# Nanobody mutations against a bacterial DUF5615 protein

The target is a bacterial DUF5615 domain-containing protein.

Target sequence: MQLLFDHNLSHCLMKTLADTYPSSNHLYLMKLDQVSDNIVWEIAKKQNYIIVTKDSDFNELLMIRGFPPKVIWIRSGNCSTKTIETLLRKNYEVIRSFAKDKSIGLLALC

Starting nanobody, numbered sequentially along the chain: QVQLVESGGGLVQAGGSLRLSCAASGSISGIKEMGWYRQAPGKQRELVAAITSAGLIAYADSVKGRFTLSRDNAKNTVYLQMNSLKPEDTAVYYCNVRIRFSYWGQGTQVTVSS

The predicted pose of the binder on its target:
């Protein structure tokens, strides 16, 4: 499974989570951080990414278009990058099961 | 400040082809994406195809394999080659250029008759 971190998440997460999520990327590194969410959606679909975001904007696209791509929605509010790193590590098995599930496209993490 | 010149729309029989063009000029430093959206009567505007500054191209599923987006960087122009047109492709097609904000063309009508 491959995670794609939204603009509002630190791209340092790729380095700090490389042991757990080695195929992950970030919108900034792909030069997608200033393109429309519509384009991000289609590229994530084509390249088999799971989008990780703090915003609800991708939830709307999911409701309209369905998955793929799937969305992990981090609902922690204003939290540190280290808190987000810990959250993703703690929930590795839940995220792995979510990625394989054929009927669920949204995972909310708190 | 940004001017978009669209051309190439019209009426065509099902199975036919059209080529749309959109030339951007004015304050166009730092374009992040260029492409095409479409809007059929009573429907929301939807992405058709767009190209990013890094050269990544996105297509809507409904047009993949039939439409080809290309870009002439020297002219800041994108072209949409539309092959195997179907009546459901009937819409107003809008050029979109994103810099800091999105800029939209006036729209060009594409009508595909059965």
């Amino acid at each position: 499974m491959q995670l794609l971190f939204d603009h509002n998440l630190s791209h340092c997460l790729m380095k700090t989570l490389a042991d757990t999520y080695p195929s992950s990327n970030h919108l900034y590194l792909m030069k997608l951080d200033q393109v429309s969410d519509n384009i991000v959606w289609e590229i994530a679909k084509k390249q088999n990414y799971i989008i990780v975001t703090k915003d609800s904007d991708f939830n709307e696209l999911l409701m309209i278009r369905g998955f793929p791509p799937k969305v992990i929605w981090i609902r922690s509010g204003n939290c540190s990058t280290k808190t987000i790193e810990t959250l993703l590590r703690k929930n590795y098995e839940v995220i792995r099961s979510f990625a394989k599930d054929k009927s669920i496209g949204l995972l909310a993490l708190c | 400040q940004v001017q978009l010149v669209e051309s190439g729309g019209g009426l065509v029989q099902a199975g036919g082809s059209l080529r749309l063009s959109c030339a951007a000029s004015g304050s166009i430093s730092g374009i992040k994406e260029m492409g095409w959206y479409r809007q059929a009567p009573g429907k929301q505007r939807e992405l058709v195809a767009a190209i990013t500054s890094a050269g990544l191209i996105a297509y809507a599923d409904s047009v993949k394999g039939r439409f080809t987006l290309s870009r002439d960087n020297a002219k800041n122009t994108v072209y949409l080659q539309m092959n195997s047109l179907k009546p459901e492709d009937t819409a107003v097609y809008y050029c979109n250029v994103r810099i800091r904000f999105s800029y939209w063309g006036q729209g060009t009508q594409v009508t595909v008759s059965s």

All structures and binding effects here are computed predictions, with no experimental measurements behind them.

## Where CDR3 and CDR2 meet the target

The binder's Arg98, in CDR3, hydrogen-bonds to the backbone of target Gln34 and rests against target Val35, both in a loop. What does R98F do?

Prediction: R98F diminishes binding, and the starting design remains the running best. The variant cannot be placed reliably on the target. A phenyl ring cannot donate a hydrogen bond, which may be part of the reason.

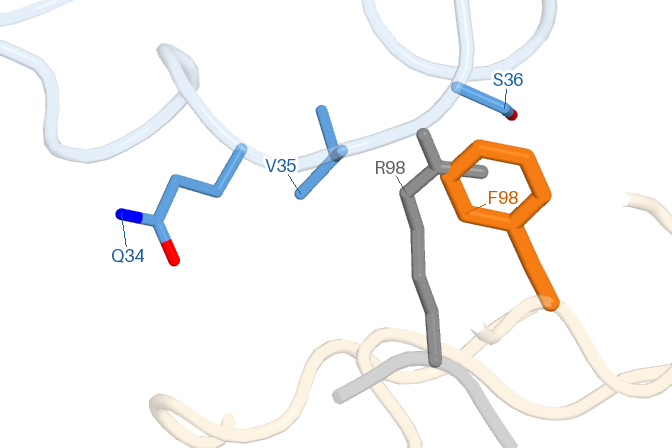
R98F beside target Gln34, Val35 and Ser36, with the old side chain gray, the new one orange and target residues blue. The close-ups each come from a single predicted structure, whose polar contacts are dashed; the text follows the consensus of the predictions, so the two can differ.

In CDR2, the binder's Leu56 lies against Ile43 on a target helix. How does L56W fare?

Prediction: A large boost to binding is expected, making this variant the running best. Trp56 contacts target Met30, Leu32, Ile43 and Gln47 and hydrogen-bonds to the Met30 backbone. The binder's Lys32 also gains a hydrogen bond to target Gln34. The broad indole probably covers a largely nonpolar patch that leucine only partly reaches.

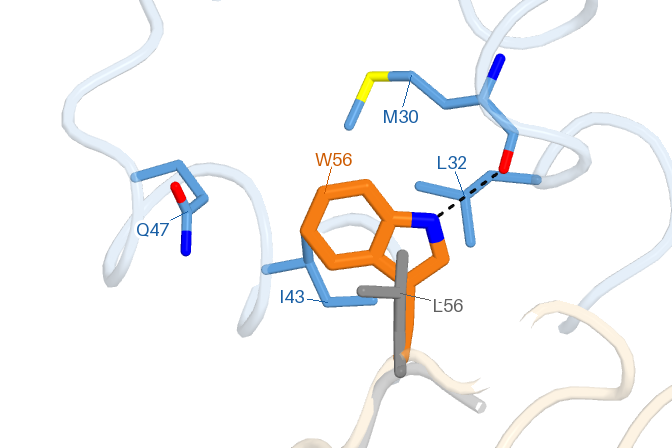
L56W with target Met30, Leu32, Ile43 and Gln47.

In the binder's CDR1, Ile28 has no lasting target contact, while Glu33 touches target Val35 and Ile39 and hydrogen-bonds to Ser36. Ile57, in CDR2, grazes target Lys46. What follows from combining I28T, E33S and I57D?

Prediction: The trio is predicted to be advantageous and joins the running best. Asp57 forms a salt bridge with target Lys46, Ser33 only brushes target Ile39, and Thr28 stays out of contact. The binder's Thr52 and Ala58 gain contacts with target Leu32 and Glu42, respectively. The charge pairing is a plausible contributor, but no mutation is isolated.

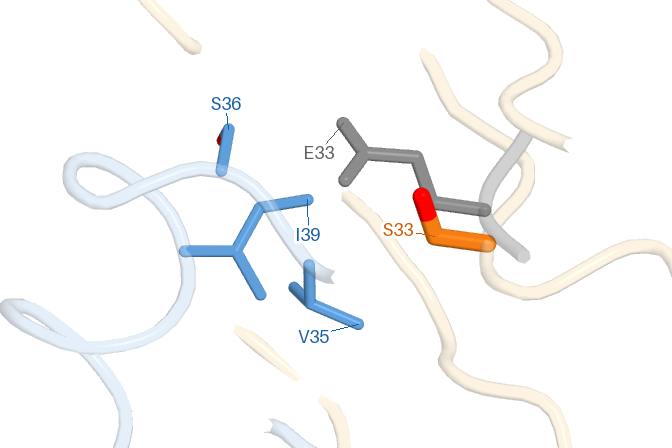
E33S with target Val35, Ser36 and Ile39.

## CDR1 and the flank of CDR2

The binder's Ser29, in CDR1, makes no steady contact with the target. What is the effect of S29D?

Prediction: S29D is tolerated, with binding expected to stay about level, and is not carried forward. Asp29 also stays clear of the target, so its charge apparently has no partner.

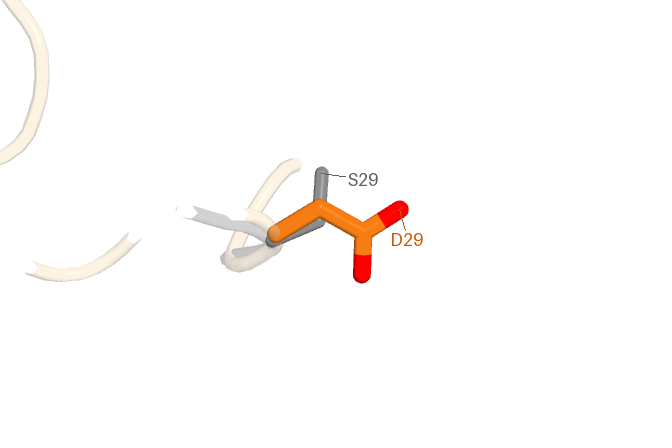
S29D, with no target residue near enough to draw.

Tyr59, in the binder's CDR2, lightly touches target Glu42. What happens with Y59E?

Prediction: Modelled binding hardly changes, and the running best stands. Glu59 forms a salt bridge with target Lys46, but the binder's Leu47 loses contact with target Asn38, and its Ala58 with target Ile39. These gains and losses may cancel.

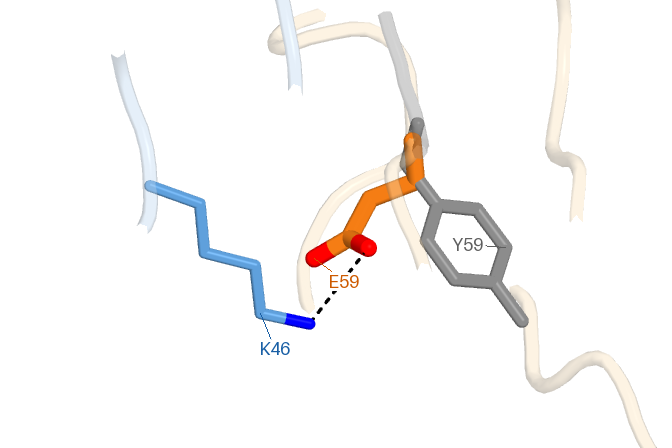
Y59E with target Lys46.

## Positions across the binder's loops

The binder's Ser33 brushes target Ile39, Trp56 covers the patch around target Met30 and Ile43, and Ser102 in CDR3 has no stable contact. How do S33Y, W56Y and S102D act together?

Prediction: The combination is predicted to be highly damaging and is dropped. Tyr33 meets target Val35 and Ile39, and Asp102 makes no contact. Tyr56 keeps target Met30 and Ile43 but gives up Leu32, Gln47 and the backbone hydrogen bond. The binder's Arg98 loses its hold on the target loop, and its Lys64 approaches the like-charged target Lys45. Reduced coverage at 56 or crowding at 33 could be responsible.

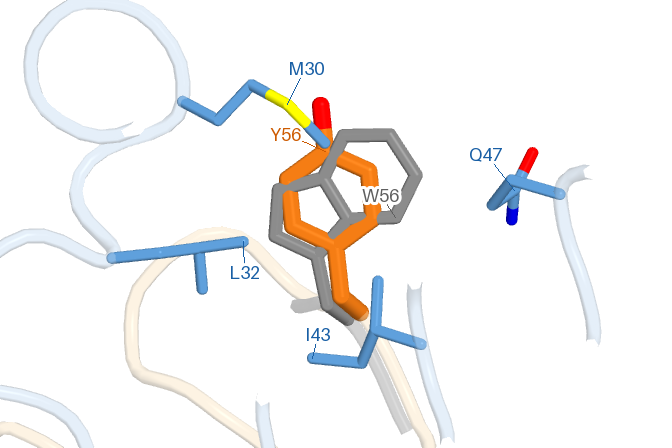
W56Y with target Met30, Leu32, Ile43 and Gln47.

What does S102D do alone, replacing a binder serine that has no stable target contact?

Prediction: This mutation is predicted to boost binding and enters the running best. Asp102 has no steady partner either, so contacts do not explain the gain. The result suggests that the previous variant's loss comes from S33Y, W56Y or both.

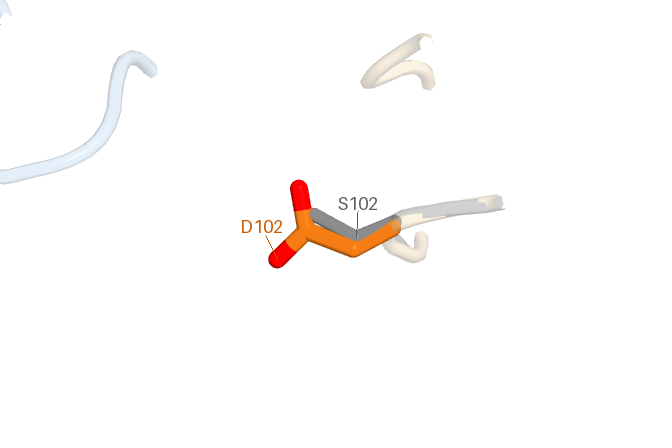
S102D, with no target residue within drawing range.

The binder's Ala58, in CDR2, sits against Ile39 and Glu42 on the target helix. What comes of A58V?

Prediction: Binding is expected to diminish, so alanine stays. Val58 contacts target Glu42 and Ile43 but no longer Ile39, and the backbone of the binder's Asp57 gains a hydrogen bond to target Lys46. The branched side chain may shift how CDR2 sits on the helix, at a cost the new bond does not repay.

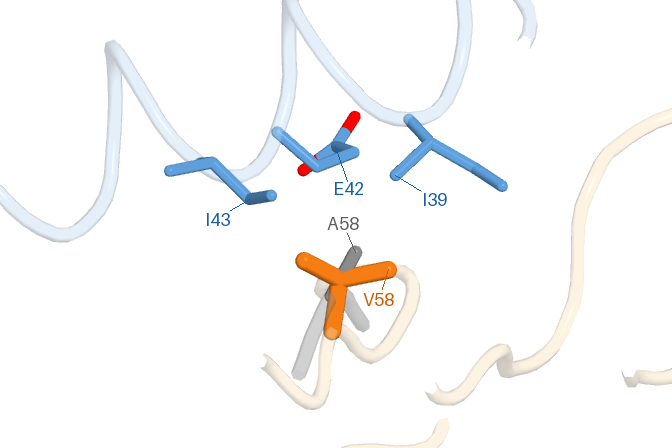
A58V with target Ile39, Glu42 and Ile43.

The binder's Lys32 touches target Gln34, and its Tyr59 grazes target Glu42. Its Arg98 contacts target Gln34 and Val35 and bonds to the Gln34 backbone. What results from K32A, Y59K and R98Y?

Prediction: Together they sharply diminish predicted binding, and none is kept. Ala32 still touches target Gln34, and Lys59 only skims target Glu42. Tyr98 lies against the target loop without the hydrogen bond, while the binder's Ala58 loses target Glu42. Replacing arginine is a likely contributor, given R98F, although the blame cannot be divided.

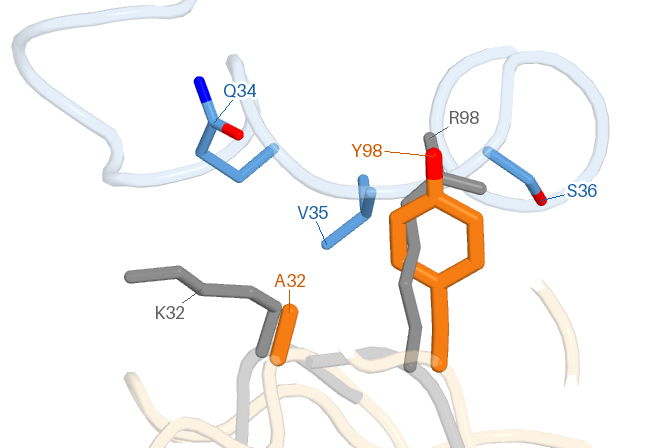
R98Y and K32A with target Gln34, Val35 and Ser36.

The binder's Thr52, in CDR2, nestles against target Leu32 and Val35. Its Ser33 and Tyr59 lightly touch target Ile39 and Glu42, respectively. How does a variant with S33R, T52N and Y59N fare?

Prediction: Severe damage to binding is predicted, leaving the running best unchanged. No dependable bound arrangement emerges, so there are no new contacts to interpret. A long, charged arginine and a polar asparagine may be poor neighbours for these nonpolar target residues.

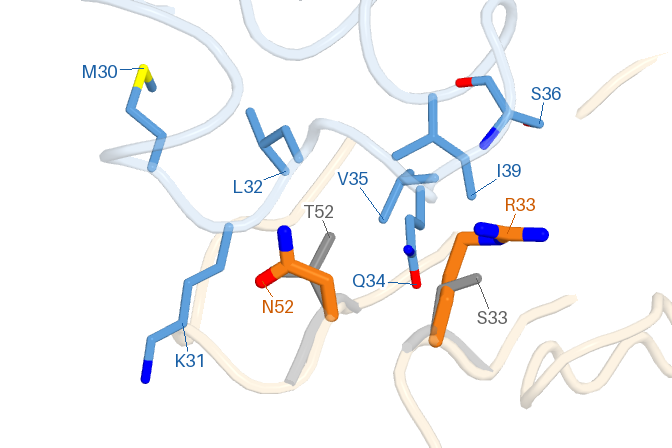
T52N and S33R, laid onto the earlier design's pose, with target Met30, Lys31, Leu32, Gln34, Val35, Ser36 and Ile39.

## CDR2 and the surrounding loops

The binder's Ala54, in CDR2, rests on Lys31 in the target loop. What is the effect of A54G?

Prediction: The mutation is predicted to be tolerated, without clear benefit, and is not adopted. Gly54 makes only glancing contact with target Met30 and Lys31, and the binder's Ala58 loses target Ile39. The alanine methyl group seems to contribute little.

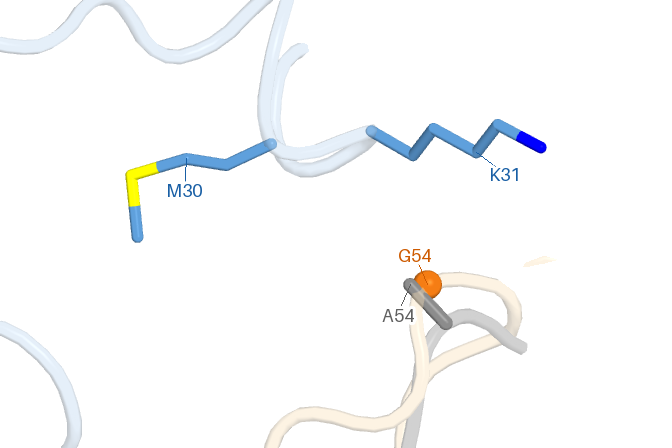
A54G with target Met30 and Lys31.

The binder's Thr52 contacts target Leu32 and Val35, its Tyr59 skims target Glu42, and its Arg98 both touches and hydrogen-bonds to the target loop. What do T52V, Y59N and R98Q do?

Prediction: Computed binding is greatly diminished, and the variant is set aside. Val52 preserves threonine's contacts, and Asn59 grazes target Glu42 and Lys46. Gln98 bonds to the target backbone at Gln34 and Ser36 but loses arginine's packing. The binder's Tyr37 loses its hydrogen bond to target Ser36, and its Ala58 parts from target Ile39 and Glu42. Hydrogen bonding at 98 may be insufficient by itself, though the other mutations cloud that inference.

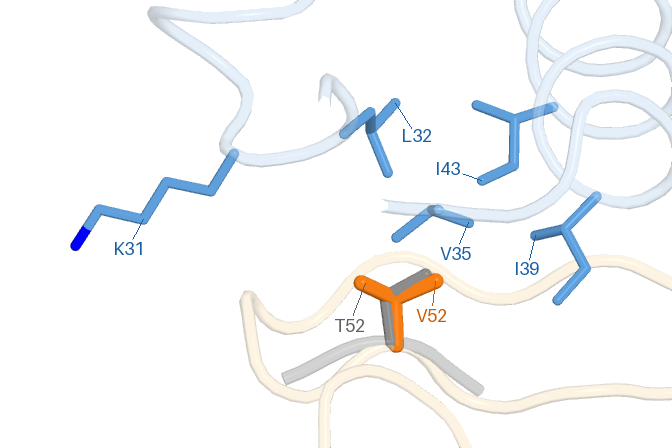
T52V with target Lys31, Leu32, Val35, Ile39 and Ile43.

The binder's Ser29 still has no lasting target contact. What does S29D do now that Asp102 is present?

Prediction: Again the mutation is tolerated, with little change in modelled binding, and the running best stands. Asp29 finds no partner. Extra negative charge on the binder therefore does not appear to help automatically.

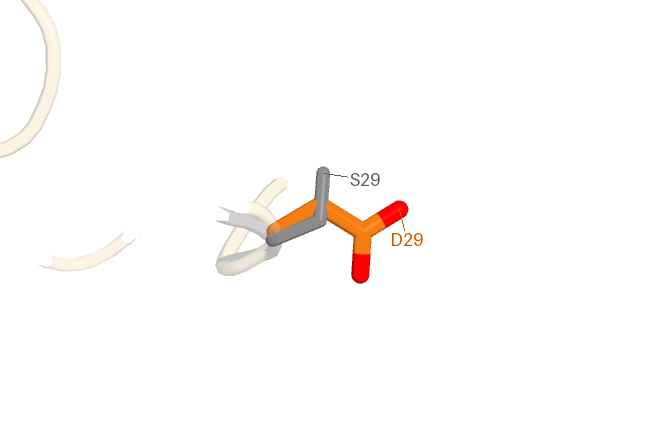
S29D in the design carrying Asp102, with no target residue close enough to show.

The binder's Ser29 is out of contact, its Ala54 touches target Lys31, and its Tyr59 brushes target Glu42. What happens when S29D, A54G and Y59E are combined?

Prediction: The set is predicted to be advantageous and becomes the running best, although each mutation is about neutral when tried separately. Glu59 pairs with target Lys46, Gly54 skims target Met30 and Lys31, and Asp29 remains unpaired. The binder's Ala58 gains target Ile43. Meanwhile, its Tyr37 and Trp56 lose their hydrogen bonds to target Ser36 and Met30, and its Leu47 leaves target Asn38. Glycine might let CDR2 settle around the new salt bridge, but the contacts do not clearly explain the gain.

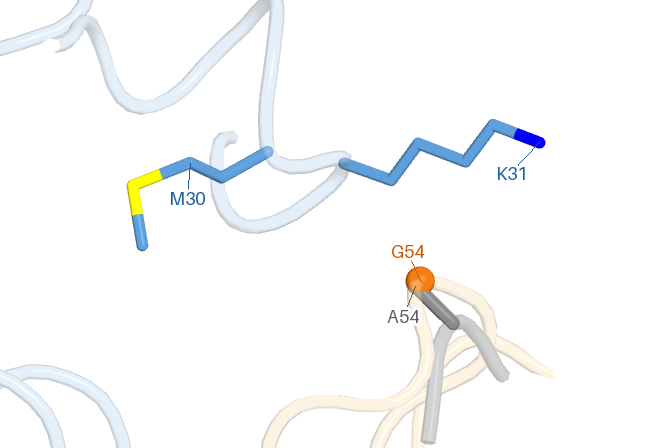
A54G, from the combined variant, with target Met30 and Lys31.

The binder's Ser33 grazes target Val35 and Ile39, its Ala50 in CDR2 sits against Ile39, and its Thr52 contacts target Leu32 and Val35. What follows from S33Y, A50L and T52D?

Prediction: These mutations are predicted to be very damaging as a group and are discarded. The model finds no convincing placement for the binder. Added bulk at 33 and 50 could crowd the surface, and a carboxylate at 52 would face nonpolar residues, but the causes cannot be separated.

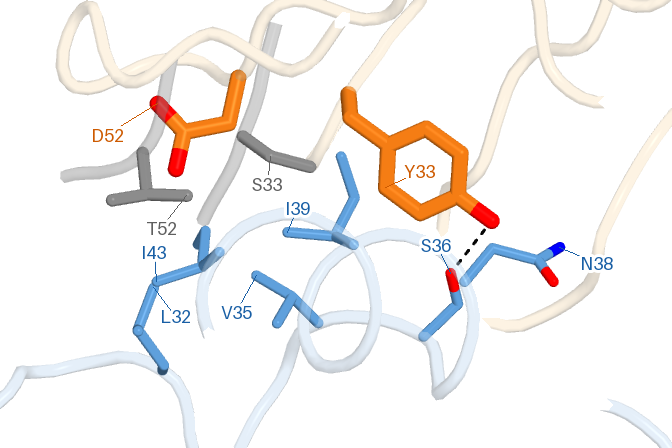
T52D and S33Y with target Leu32, Val35, Ser36, Asn38, Ile39 and Ile43.

The binder's Arg98 bonds to the backbone of target Gln34 and lies against target Val35. How does R98L fare?

Prediction: R98L strongly diminishes predicted binding, so arginine stays. Leu98 makes only faint contact with target Gln34 and Val35 and no hydrogen bond. Taken with the other replacements here, this suggests that the loop suits arginine's combination of reach, packing and hydrogen donation.

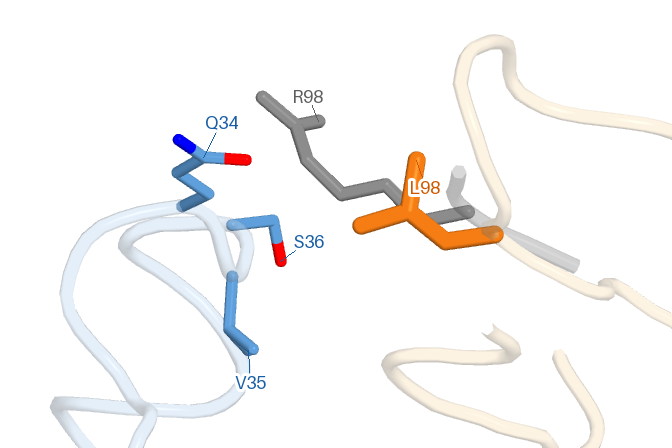
R98L with target Gln34, Val35 and Ser36.

## What the target wants from a binder

The overall best design carries I28T, S29D, E33S, A54G, L56W, I57D, Y59E and S102D. It is predicted to bind far better than the starting design, with a confidently modelled interface.

Final sequence: QVQLVESGGGLVQAGGSLRLSCAASGSTDGIKSMGWYRQAPGKQRELVAAITSGGWDAEADSVKGRFTLSRDNAKNTVYLQMNSLKPEDTAVYYCNVRIRFDYWGQGTQVTVSS

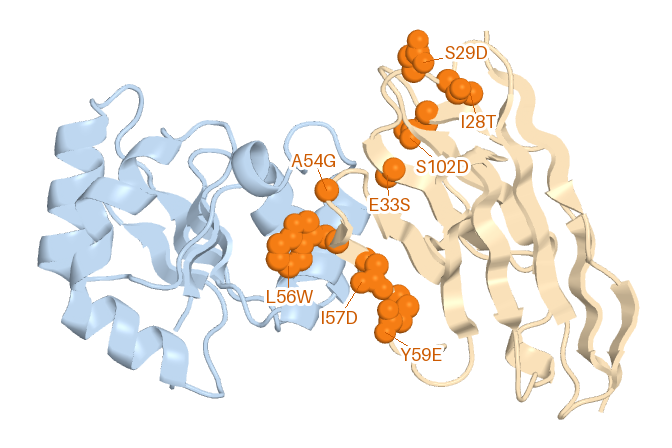
The whole final complex, with the target pale blue, the binder pale orange and side chains that differ from the start as orange spheres.

The predictions favor a broad aromatic side chain at binder position 56, where tryptophan covers target Met30, Ile43 and Gln47. Its backbone hydrogen bond appears dispensable. They also favor arginine at 98, against target Gln34 and Val35, with the binder's Lys32 touching Gln34 alongside it.

Compact binder residues suit the surface around target Leu32, Val35, Ile39 and Ile43: serine at 33, alanine at 50 and 58, and threonine at 52. The framework's Leu47 adds contact with target Ile39 and Glu42.

Acidic binder residues complement the helix lysines, with Asp57 and Glu59 pairing with target Lys46, and Asp61 with target Lys45 despite the nearby Glu42. The support for Asp57 and Glu59 comes only from combined mutations, while Asp102 is favored for reasons the contacts do not reveal.

The predictions argue against replacing the binder's Arg98 or enlarging Ala58 to valine. With less certainty, because these mutations come in groups, they also discourage bulk at binder positions 33 and 50, asparagine or aspartate at 52, and tyrosine in place of Trp56.